# Mutating an antibody Fv against the chaperone FimC

The target is FimC from the Klebsiella/Raoultella group, a periplasmic chaperone of pilus assembly, and the sequence used here may be a single domain of it. The site combines a patch of β-strands with neighbouring loops, mixing aromatic, aliphatic and acidic side chains.

Target sequence: MHGDPESAWQQLKFKQAAHRLTVHNPTPYFVSFFTVAVGGKEITEPGMVGPFADKTWPAEGSGTVKWRAINDFGGITDYAQQ

Starting Fv: VH: EVQLQESGPSLVKPSQTLSLTCSVTGDSVSGYAWSWIRKFPGNKLEYMGYILFPGSTVYHPSLKSRISITRDTSKNQYYLQLNSVTTEDTATYYCARGFVAYWGQGTSVTVSS VL: DIVLTQSPATLSVTPGDSVSLSCRASQSIYNALHWYQQKSHESPRLLIKYATHSMSGIPSRFSGSGSGTDFTLSINSVETEDFGMYFCQQAFNNVFTFGGGTKLEIK

In silico complex, binder last:
């Protein structure tokens, strides 16, 4: 259940609905977002998702979700997608 | 190797604005998230907030009405502005890269009439 | 608000003693706890991340244990350079609160 904190951002689960994007964080680690986009349309100020929590944004795009996170030492990760 | 150095006034009068600079060498300020932390007399630490290089910020809720963190990528610096200071803002101020790891030297600020 | 309570506030010891410093969280933070050392006129230095992971260059006499709400920093055979302040910090949420610190001083 307790994954590596540096890989938590890769374990996020996204669900799309009309005009909404929801992320679930299945890890015990806080994940801060640098970017989140769906169908090439970026979410304004995506913020963060807490341990075991959901976060929902208004989102108008559909298709591939791409994101980057901020690691503990301030660095920005590569892209992940779903 | 990243190095961080705080600079600014050591004495500020109540009701004024405290302005501090963090100068970064070894890393580009645009490549990371950057923090401000302070240590009060009596050894209490407070995490004040951070900035991402596009400019978005997160602040400690108790400071949100008076704090501003900004950056200048051309100078490789980022800044703290704390408005309407009181003697309770007397502290050593640290800049840091990220949330946990690389702290600057610290700069002592006294708020006094 | 995640409150970290460090105990004792002051720990007076003779070099060579082994000691344990406590940090207790007001709610479970899993292993998202870091330990810092701060000596006089120095910046805080990260000793242990995520409760148990020692940072590169930290002497092996320092170790961390615990999870959930109860955490311990152990120093096996204290050396004179170890005297100073020790802080715990939670990284479970983005407020990143600190404990009140434990002062390790010579007896």
């Amino acid at each position: 259940m307790h994954g590596d904190p540096e890989s938590a951002w890769q374990q996020l689960k996204f669900k799309q609905a009309a005009h909404r994007l929801t992320v679930h964080n299945p890890t015990p680690y806080f994940v801060s977002f640098f970017t989140v986009a769906v169908g090439g349309k970026e979410i304004t100020e995506p913020g963060m998702v807490g341990p075991f929590a959901d976060k929902t944004w208004p989102a108008e795009g559909s298709g591939t979700v791409k994101w980057r996170a901020i690691n503990d030492f301030g660095g920005i990760t590569d892209y992940a997608q779903q | 190797e990243v190095q961080l150095q705080e600079s600014g006034p050591s004495l500020v009068k109540p009701s004024q604005t405290l302005s501090l600079t963090c100068s970064v060498t070894g890393d580009s300020v645009s490549g990371y998230a950057w923090s401000w932390i302070r240590k009060f007399p009596g050894n209490k630490l407070e995490y004040m907030g951070y900035i991402l290089f596009p400019g978005s910020t997160v602040y400690h809720p108790s400071l949100k009405s008076r704090i501003s963190i900004t950056r200048d990528t051309s100078k490789n610096q980022y800044y703290l502005q704390l408005n309407s200071v009181t003697t309770e803002d007397t502290a050593t101020y640290y800049c840091a890269r990220g949330f946990v790891a690389y702290w600057g030297q610290g700069t002592s600020v006294t708020v006094s009439s | 608000d995640i409150v970290l309570t460090q105990s004792p506030a002051t720990l007076s010891v003779t070099p060579g003693d082994s000691v344990s410093l406590s940090c207790r969280a007001s709610q479970s933070i899993y292993n998202a706890l870091h330990w810092y050392q701060q000596k006089s006129h120095e910046s805080p230095r990260l000793l242990i991340k995520y409760a148990t992971h020692s940072m590169s260059g930290i002497p092996s006499r320092f170790s961390g244990s615990g999870s959930g709400t109860d955490f311990t920093l152990s120093i096996n055979s204290v050396e004179t350079e170890d005297f100073g302040m020790y802080f715990c910090q939670q990284a479970f949420n983005n407020v990143f609160t600190f404990g009140g610190g434990t002062k390790l001083e010579i007896k």

All structures here are computed, so every effect on binding is a prediction rather than a measurement. Numbering runs sequentially along each chain and follows no antibody scheme. Binder residues are marked VH or VL, and unmarked residues belong to FimC.

At the start, CDR-H3 lies against Ile70, Asp72 and Phe73, with CDR-H1 beside it on Gly74 and Gly75. CDR-H2 reaches Phe34 and Ile70. VL covers Pro28, Tyr29, Phe30, Pro51 and Phe52, and VL Lys49 forms a salt bridge with Glu6. Each mutant is built on the best design so far, the incumbent, and compared with it.

## 1. VH Y50F and VH G55S

With Y50F and G55S, both in CDR-H2, predicted binding is improved. VH Tyr50 only grazes Ser32, whereas phenylalanine packs against Met48, a suitable partner for a nonpolar ring. VH Gly55 has no steady contact, but serine hydrogen-bonds to Glu45 through its side chain and backbone, and VH Pro54 and VH Ser56 gain contacts there too. Meanwhile VH Leu52 trades Ile70 for Gly47, and VH Ala33 loses its backbone bond to Gly74. Either mutation could supply the gain, and both are carried forward.

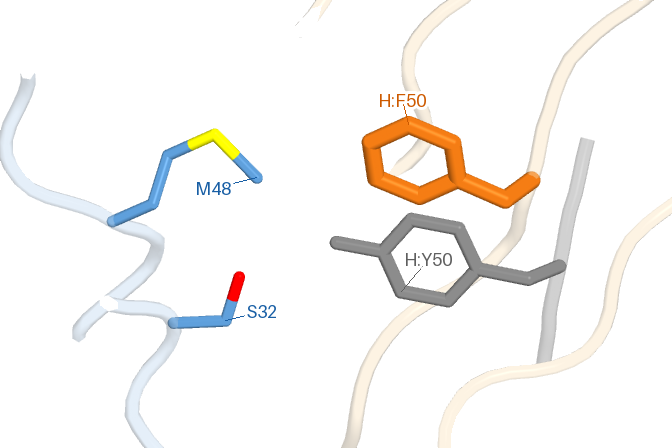
VH Y50F beside Ser32 and Met48, with the old side chain gray, the new one orange and target residues blue. Each close-up shows one of several predicted models, with close polar atoms joined by dashes; the text follows the consensus of the predictions, so the two can differ.

## 2. VH S55G and VL A91S

Reverting S55G in CDR-H2 while adding A91S in CDR-L3 is expected to hurt badly. Glycine gives up the serine's hydrogen bonds to Glu45, and VH Pro54 and VH Ser56 also let go, although VH Ala33 regains Gly74. VL position 91 merely brushes Phe30 with either residue. The release of Glu45 is therefore the likelier cause, though a cost from the new VL hydroxyl cannot be excluded.

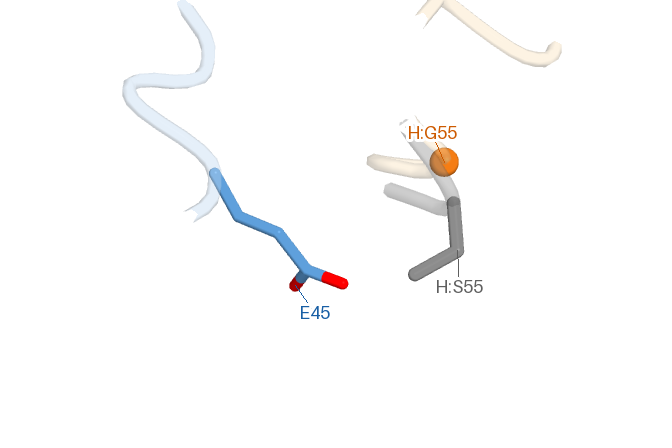
VH S55G and the target's Glu45.

## 3. VH Y32F and VL Y30F

Y32F in CDR-H1 and Y30F in CDR-L1 give a mutant that is inferior by the score. VH Phe32 keeps Gly74 and Gly75 and adds Ile76, while VL Phe30 retains His2, Pro28 and Phe52. The contacts do not explain the loss or show which hydroxyl is missed. Both tyrosines stay.

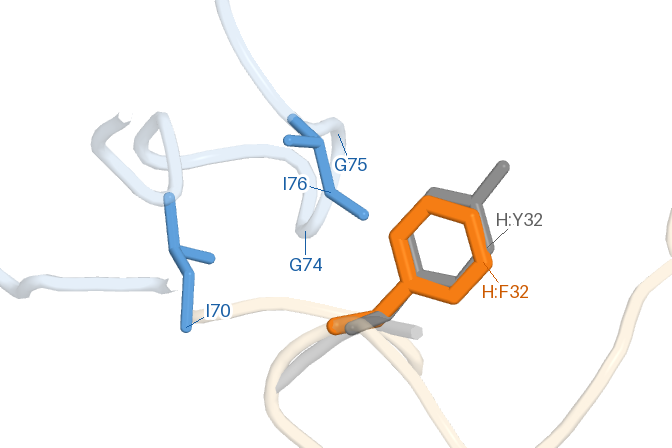
VH Y32F with target residues Ile70, Gly74, Gly75 and Ile76.

## 4. VH S56Y

S56Y in CDR-H2 leaves predicted binding essentially unchanged. The serine hydrogen-bonds to Glu45, whereas tyrosine lies against Gly47 and Met48. VH Ser55 also loses its side-chain bond to Glu45, and VH Leu52 leaves Gly47. New packing seems to offset the lost contacts, and the incumbent is kept.

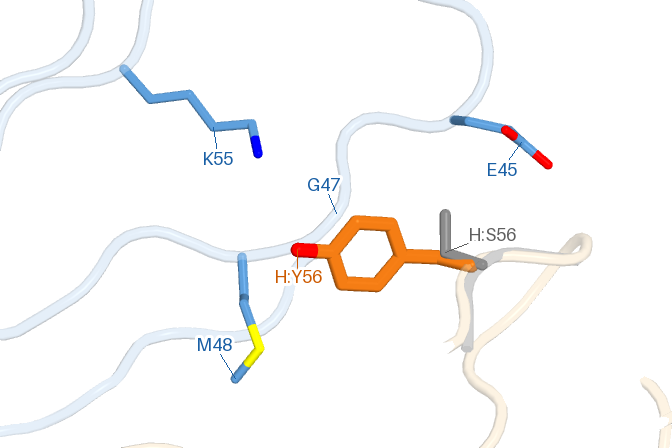
VH S56Y among the target's Glu45, Gly47, Met48 and Lys55.

## 5. VL Y50W

Y50W in CDR-L2 is expected to reduce affinity. Like tyrosine, tryptophan contacts Pro5, Tyr29 and Asp72 and hydrogen-bonds to the aspartate. The losses lie elsewhere: VH Phe99 stops packing against Asp72, and VH Ser55 drops its backbone bond to Glu45. The bulkier indole may disturb the fit around Asp72, but its own contacts offer no explanation. Tyrosine remains.

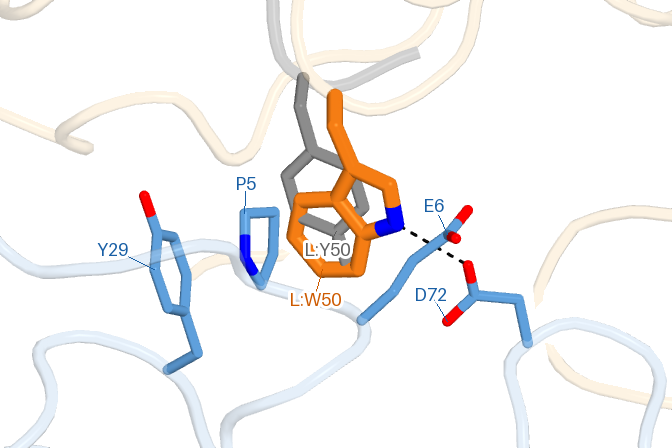
VL Y50W with Pro5, Glu6, Tyr29 and Asp72 of the target.

## 6. VL N31L and VL N94P

Together, N31L in CDR-L1 and N94P in CDR-L3 are predicted to stabilize the complex. In the incumbent, VL Asn31 scarcely reaches Tyr29, and VL Asn94 only skims Met48. Leucine now nestles against Pro5 and Tyr29, with a backbone hydrogen bond to the latter, and proline sits on Phe30 and Met48. Nonpolar side chains plausibly suit these surfaces better than amides, which are costly to dehydrate, though neither mutation is tested alone.

VL Lys49 adds packing with Glu6, and VL Leu46 leaves Phe73. The VH contacts lost in mutant 5 disappear here too, so their loss need not be decisive. This mutant becomes the incumbent.

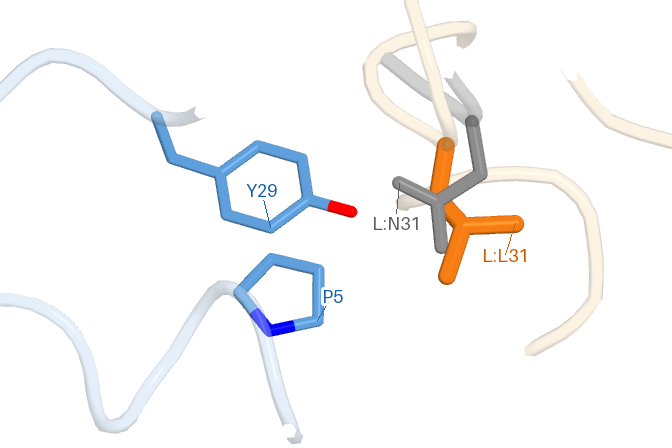
VL N31L next to the target's Pro5 and Tyr29.

## 7. VH R97L

R97L, at the base of CDR-H3, is expected to enhance affinity. Arginine hydrogen-bonds to the Phe73 backbone and rests on Gly74, while leucine hardly touches either. The gain appears instead at VH Tyr32, which exchanges packing against Gly74 for a backbone-to-backbone bond with it and reaches Phe34 and Ile70. Removing the long, charged side chain probably lets CDR-H1 settle onto this hydrophobic patch. The mutation joins the incumbent.

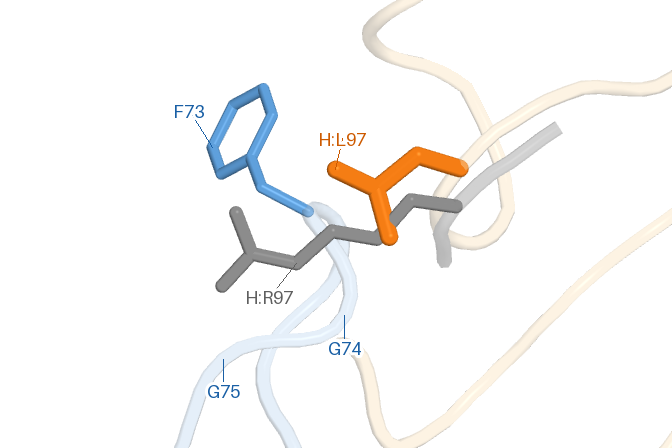
VH R97L alongside target residues Phe73, Gly74 and Gly75.

## 8. VH G98E

With G98E in CDR-H3, predicted binding is reduced. Glycine lies at the edge of contact with Asp72, Phe73 and Gly74, and glutamate presses against the last two. However, the backbone bonds from VH Tyr32 to Gly74 and from VH Phe99 to Asp72 are lost, as is VH Phe99's contact with Phe30. The added side chain may wedge the backbones apart, and its charge is probably unwelcome near Asp72. Glycine is retained.

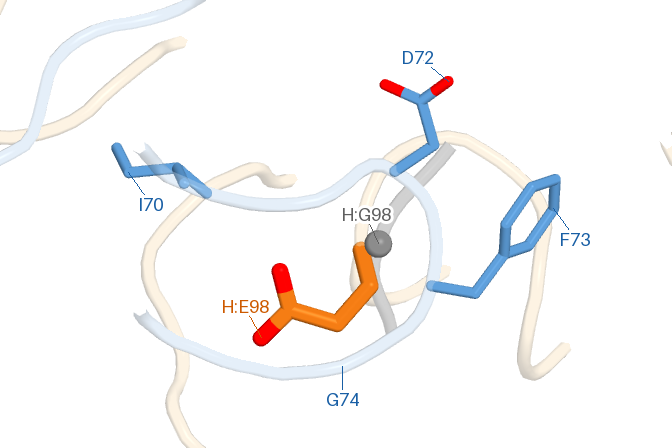
VH G98E with the target's Ile70, Asp72, Phe73 and Gly74.

## 9. VH L52E and VH F99I

Combining L52E in CDR-H2 with F99I in CDR-H3 is predicted to destabilize the complex severely. VH Leu52 covers Ser32 and Ile70 in the incumbent, but glutamate makes only glancing contacts. VH Ile99 keeps Phe30 yet loses the phenylalanine's packing and backbone bond with Asp72. VH Tyr32 also loses Phe34 and its bond to Gly74. A carboxylate is a poor partner for Ile70, and a β-branched residue may fit badly where a flat ring sat, so either could be responsible. Neither is kept.

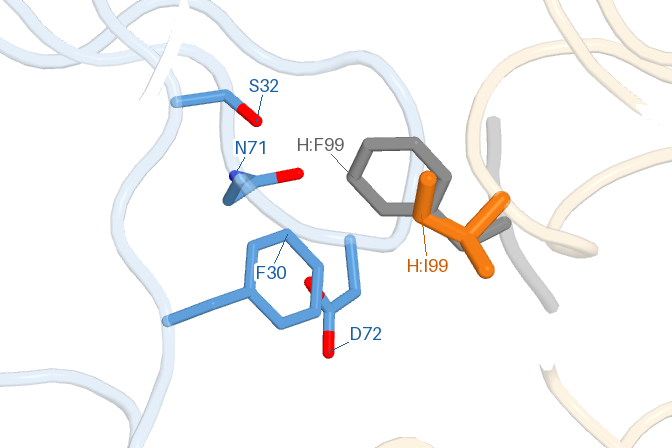
VH F99I amid Phe30, Ser32, Asn71 and Asp72 of the target.

## 10. VH A33N and VH F99L

The mutant carrying A33N in CDR-H1 and F99L in CDR-H3 is far inferior by the score. Asparagine does more than the alanine it replaces, hydrogen-bonding to Ser32 and contacting Ile70, but VH Leu52 loses those same partners. VH Leu99 keeps neither the packing against Phe30 and Asp72 nor the backbone bond. Mutants 9 and 10 both disturb VH Leu52 as well as VH Phe99, which suggests that this pair matters without separating their roles. The incumbent stands.

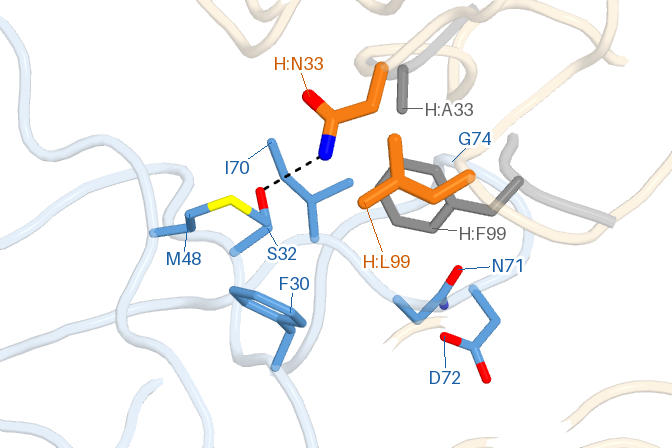
VH F99L and VH A33N with target residues including Phe30, Ser32, Met48, Ile70 and Asp72.

## 11. VH Y32F and VL Y30I

Pairing Y32F in CDR-H1 with Y30I in CDR-L1 is expected to reduce affinity sharply. VH Phe32 reproduces all the tyrosine's contacts. VL Tyr30, however, spans His2, Pro28, Tyr29 and Phe52, and isoleucine holds only Pro28. Its neighbour VL Leu31 also comes away from Pro5 and Tyr29. Losing the VL ring is the likelier cause, consistent with the milder penalty in mutant 3, although that was built on an earlier incumbent. Both mutations are dropped.

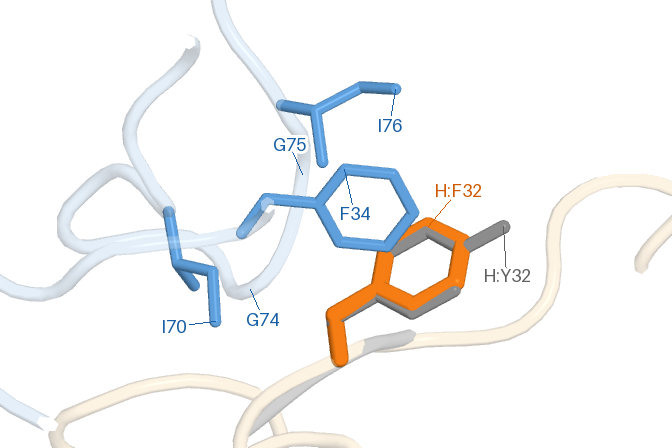
VH Y32F against the target's Phe34, Ile70, Gly74, Gly75 and Ile76.

## 12. VH F50Y and VH P54T

After F50Y and P54T in CDR-H2, predicted binding is greatly reduced. VH Phe50 rests on Met48, but tyrosine finds no steady partner. VH Pro54 lies against Glu45, whereas threonine only brushes Phe34. The Fv also shifts on the target, and VH Tyr32 leaves Phe34, Ile70 and its Gly74 bond for Phe73. The restored hydroxyl, the loss of proline's rigidity, or both may unseat CDR-H2. The incumbent is unaltered.

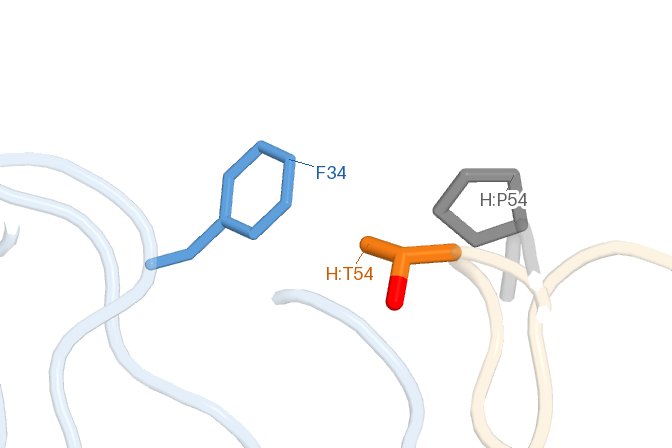
VH P54T near the target's Phe34, with the old binder superimposed on the new pose.

## 13. VH Y32K and VH L97F

Y32K in CDR-H1 with L97F in CDR-H3 is expected to hurt. Lysine keeps only Ile76, giving up the tyrosine's contacts with Phe34, Ile70 and Gly75 and its bond to Gly74. VH Phe97 meets Gly74 more fully than leucine does, while VL Tyr50 switches its packing from Asp72 to Phe73. A flexible, charged chain seems a poor substitute for a ring on this surface, though added bulk at VH position 97 may contribute. Neither mutation is adopted.

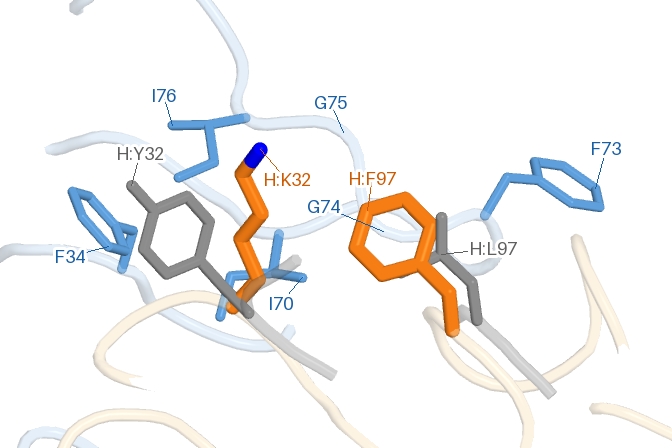
VH Y32K and VH L97F with the target's Phe34, Ile70 and Phe73 through Ile76.

## 14. VH Y32W and VH L97K

At the same positions, Y32W and L97K are predicted to destabilize the complex. Tryptophan lies on Gly74 and Gly75 without the backbone bond and misses Phe34, Ile70 and Ile76. Lysine leans on Gly74, and VH Leu52 loses Ser32 and Ile70. The arrangement around Gly74 resembles that before R97L, so a long cation may again keep CDR-H1 from settling, or the indole may simply be too large. The incumbent holds.

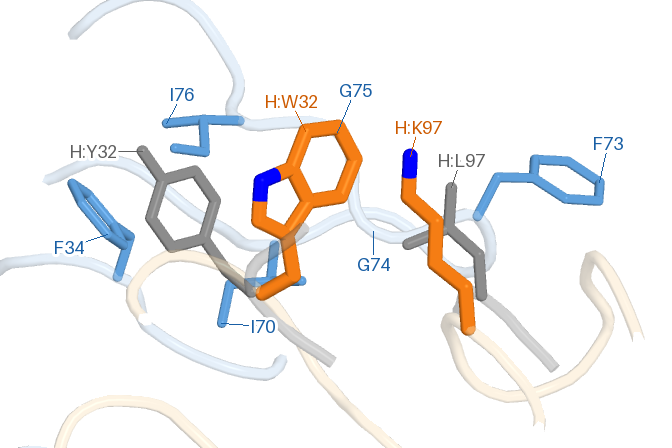
VH Y32W and VH L97K beside target residues Phe34, Ile70 and Phe73 through Ile76.

## 15. VH Y32N and VL F92L

Y32N in CDR-H1 plus F92L in CDR-L3 is inferior by the score. Asparagine contacts Gly74 and hydrogen-bonds to its backbone, but lacks the tyrosine's reach across Phe34, Ile70, Gly75 and Ile76. VL Phe92 packs against Pro28 and Pro51, which leucine barely reaches. Each mutation removes a ring from a nonpolar surface, so both may contribute, and neither is carried forward.

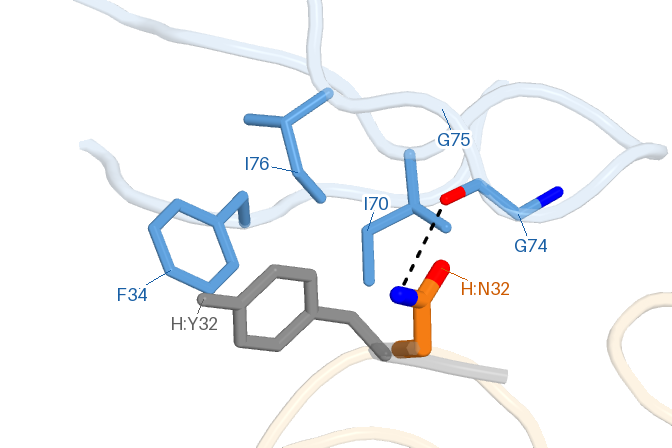
VH Y32N with Phe34, Ile70, Gly74, Gly75 and Ile76 of the target.

## The final design and what the predictions favor

The best design is mutant 7, which carries VH Y50F, G55S and R97L with VL N31L and N94P. Its predicted binding is greatly improved over the start, and its interface is modelled with confidence.

Final Fv: VH: EVQLQESGPSLVKPSQTLSLTCSVTGDSVSGYAWSWIRKFPGNKLEYMGFILFPSSTVYHPSLKSRISITRDTSKNQYYLQLNSVTTEDTATYYCALGFVAYWGQGTSVTVSS VL: DIVLTQSPATLSVTPGDSVSLSCRASQSIYLALHWYQQKSHESPRLLIKYATHSMSGIPSRFSGSGSGTDFTLSINSVETEDFGMYFCQQAFNPVFTFGGGTKLEIK

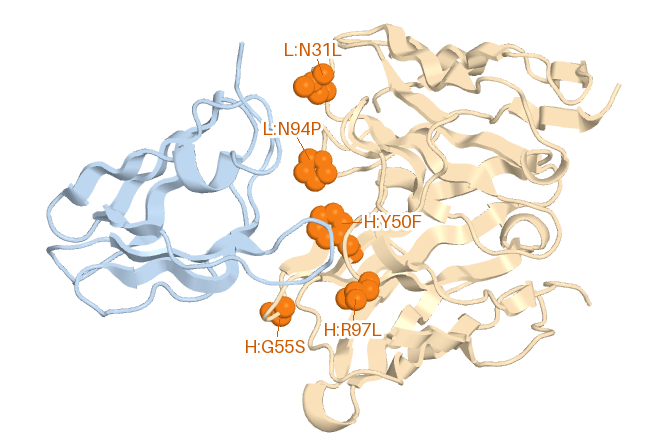
The final complex, with FimC pale blue, the Fv pale orange and side chains that differ from the start as orange spheres.

Along the stretch from Ile70 to Ile76, the predictions favor close backbone pairing supported by aromatic rings. VH Tyr32 bonds to Gly74 while covering Phe34 and Ile70, and VH Phe99 bonds to Asp72 while touching Phe30. VH Val100, VH Ala101 and VL Met55 give Phe73 nonpolar company. Leucine is preferred to arginine at VH position 97, and glycine to glutamate at VH position 98, even though each makes less direct contact.

Around Pro28, Tyr29 and Phe30, they favor rings at VL Tyr30 and VL Phe92 and nonpolar residues at VL Leu31 and VL Pro94. VL Tyr50 and VL Lys49 supply polar partners for Asp72 and Glu6. In CDR-H2, the favored combination places hydrophobic VH Phe50, VH Leu52 and VH Phe53 on Met48, Ile70 and Phe34, with VH Pro54 and the small hydrogen-bonding VH Ser55 beside Glu45. VH position 56 accepts serine or tyrosine.

The predictions argue against tryptophan at VL position 50. On the less direct evidence of paired mutations, they also discourage replacing the interface rings with aliphatic or polar side chains, putting an acid at VH position 52, and detaching CDR-H2 from Glu45 altogether.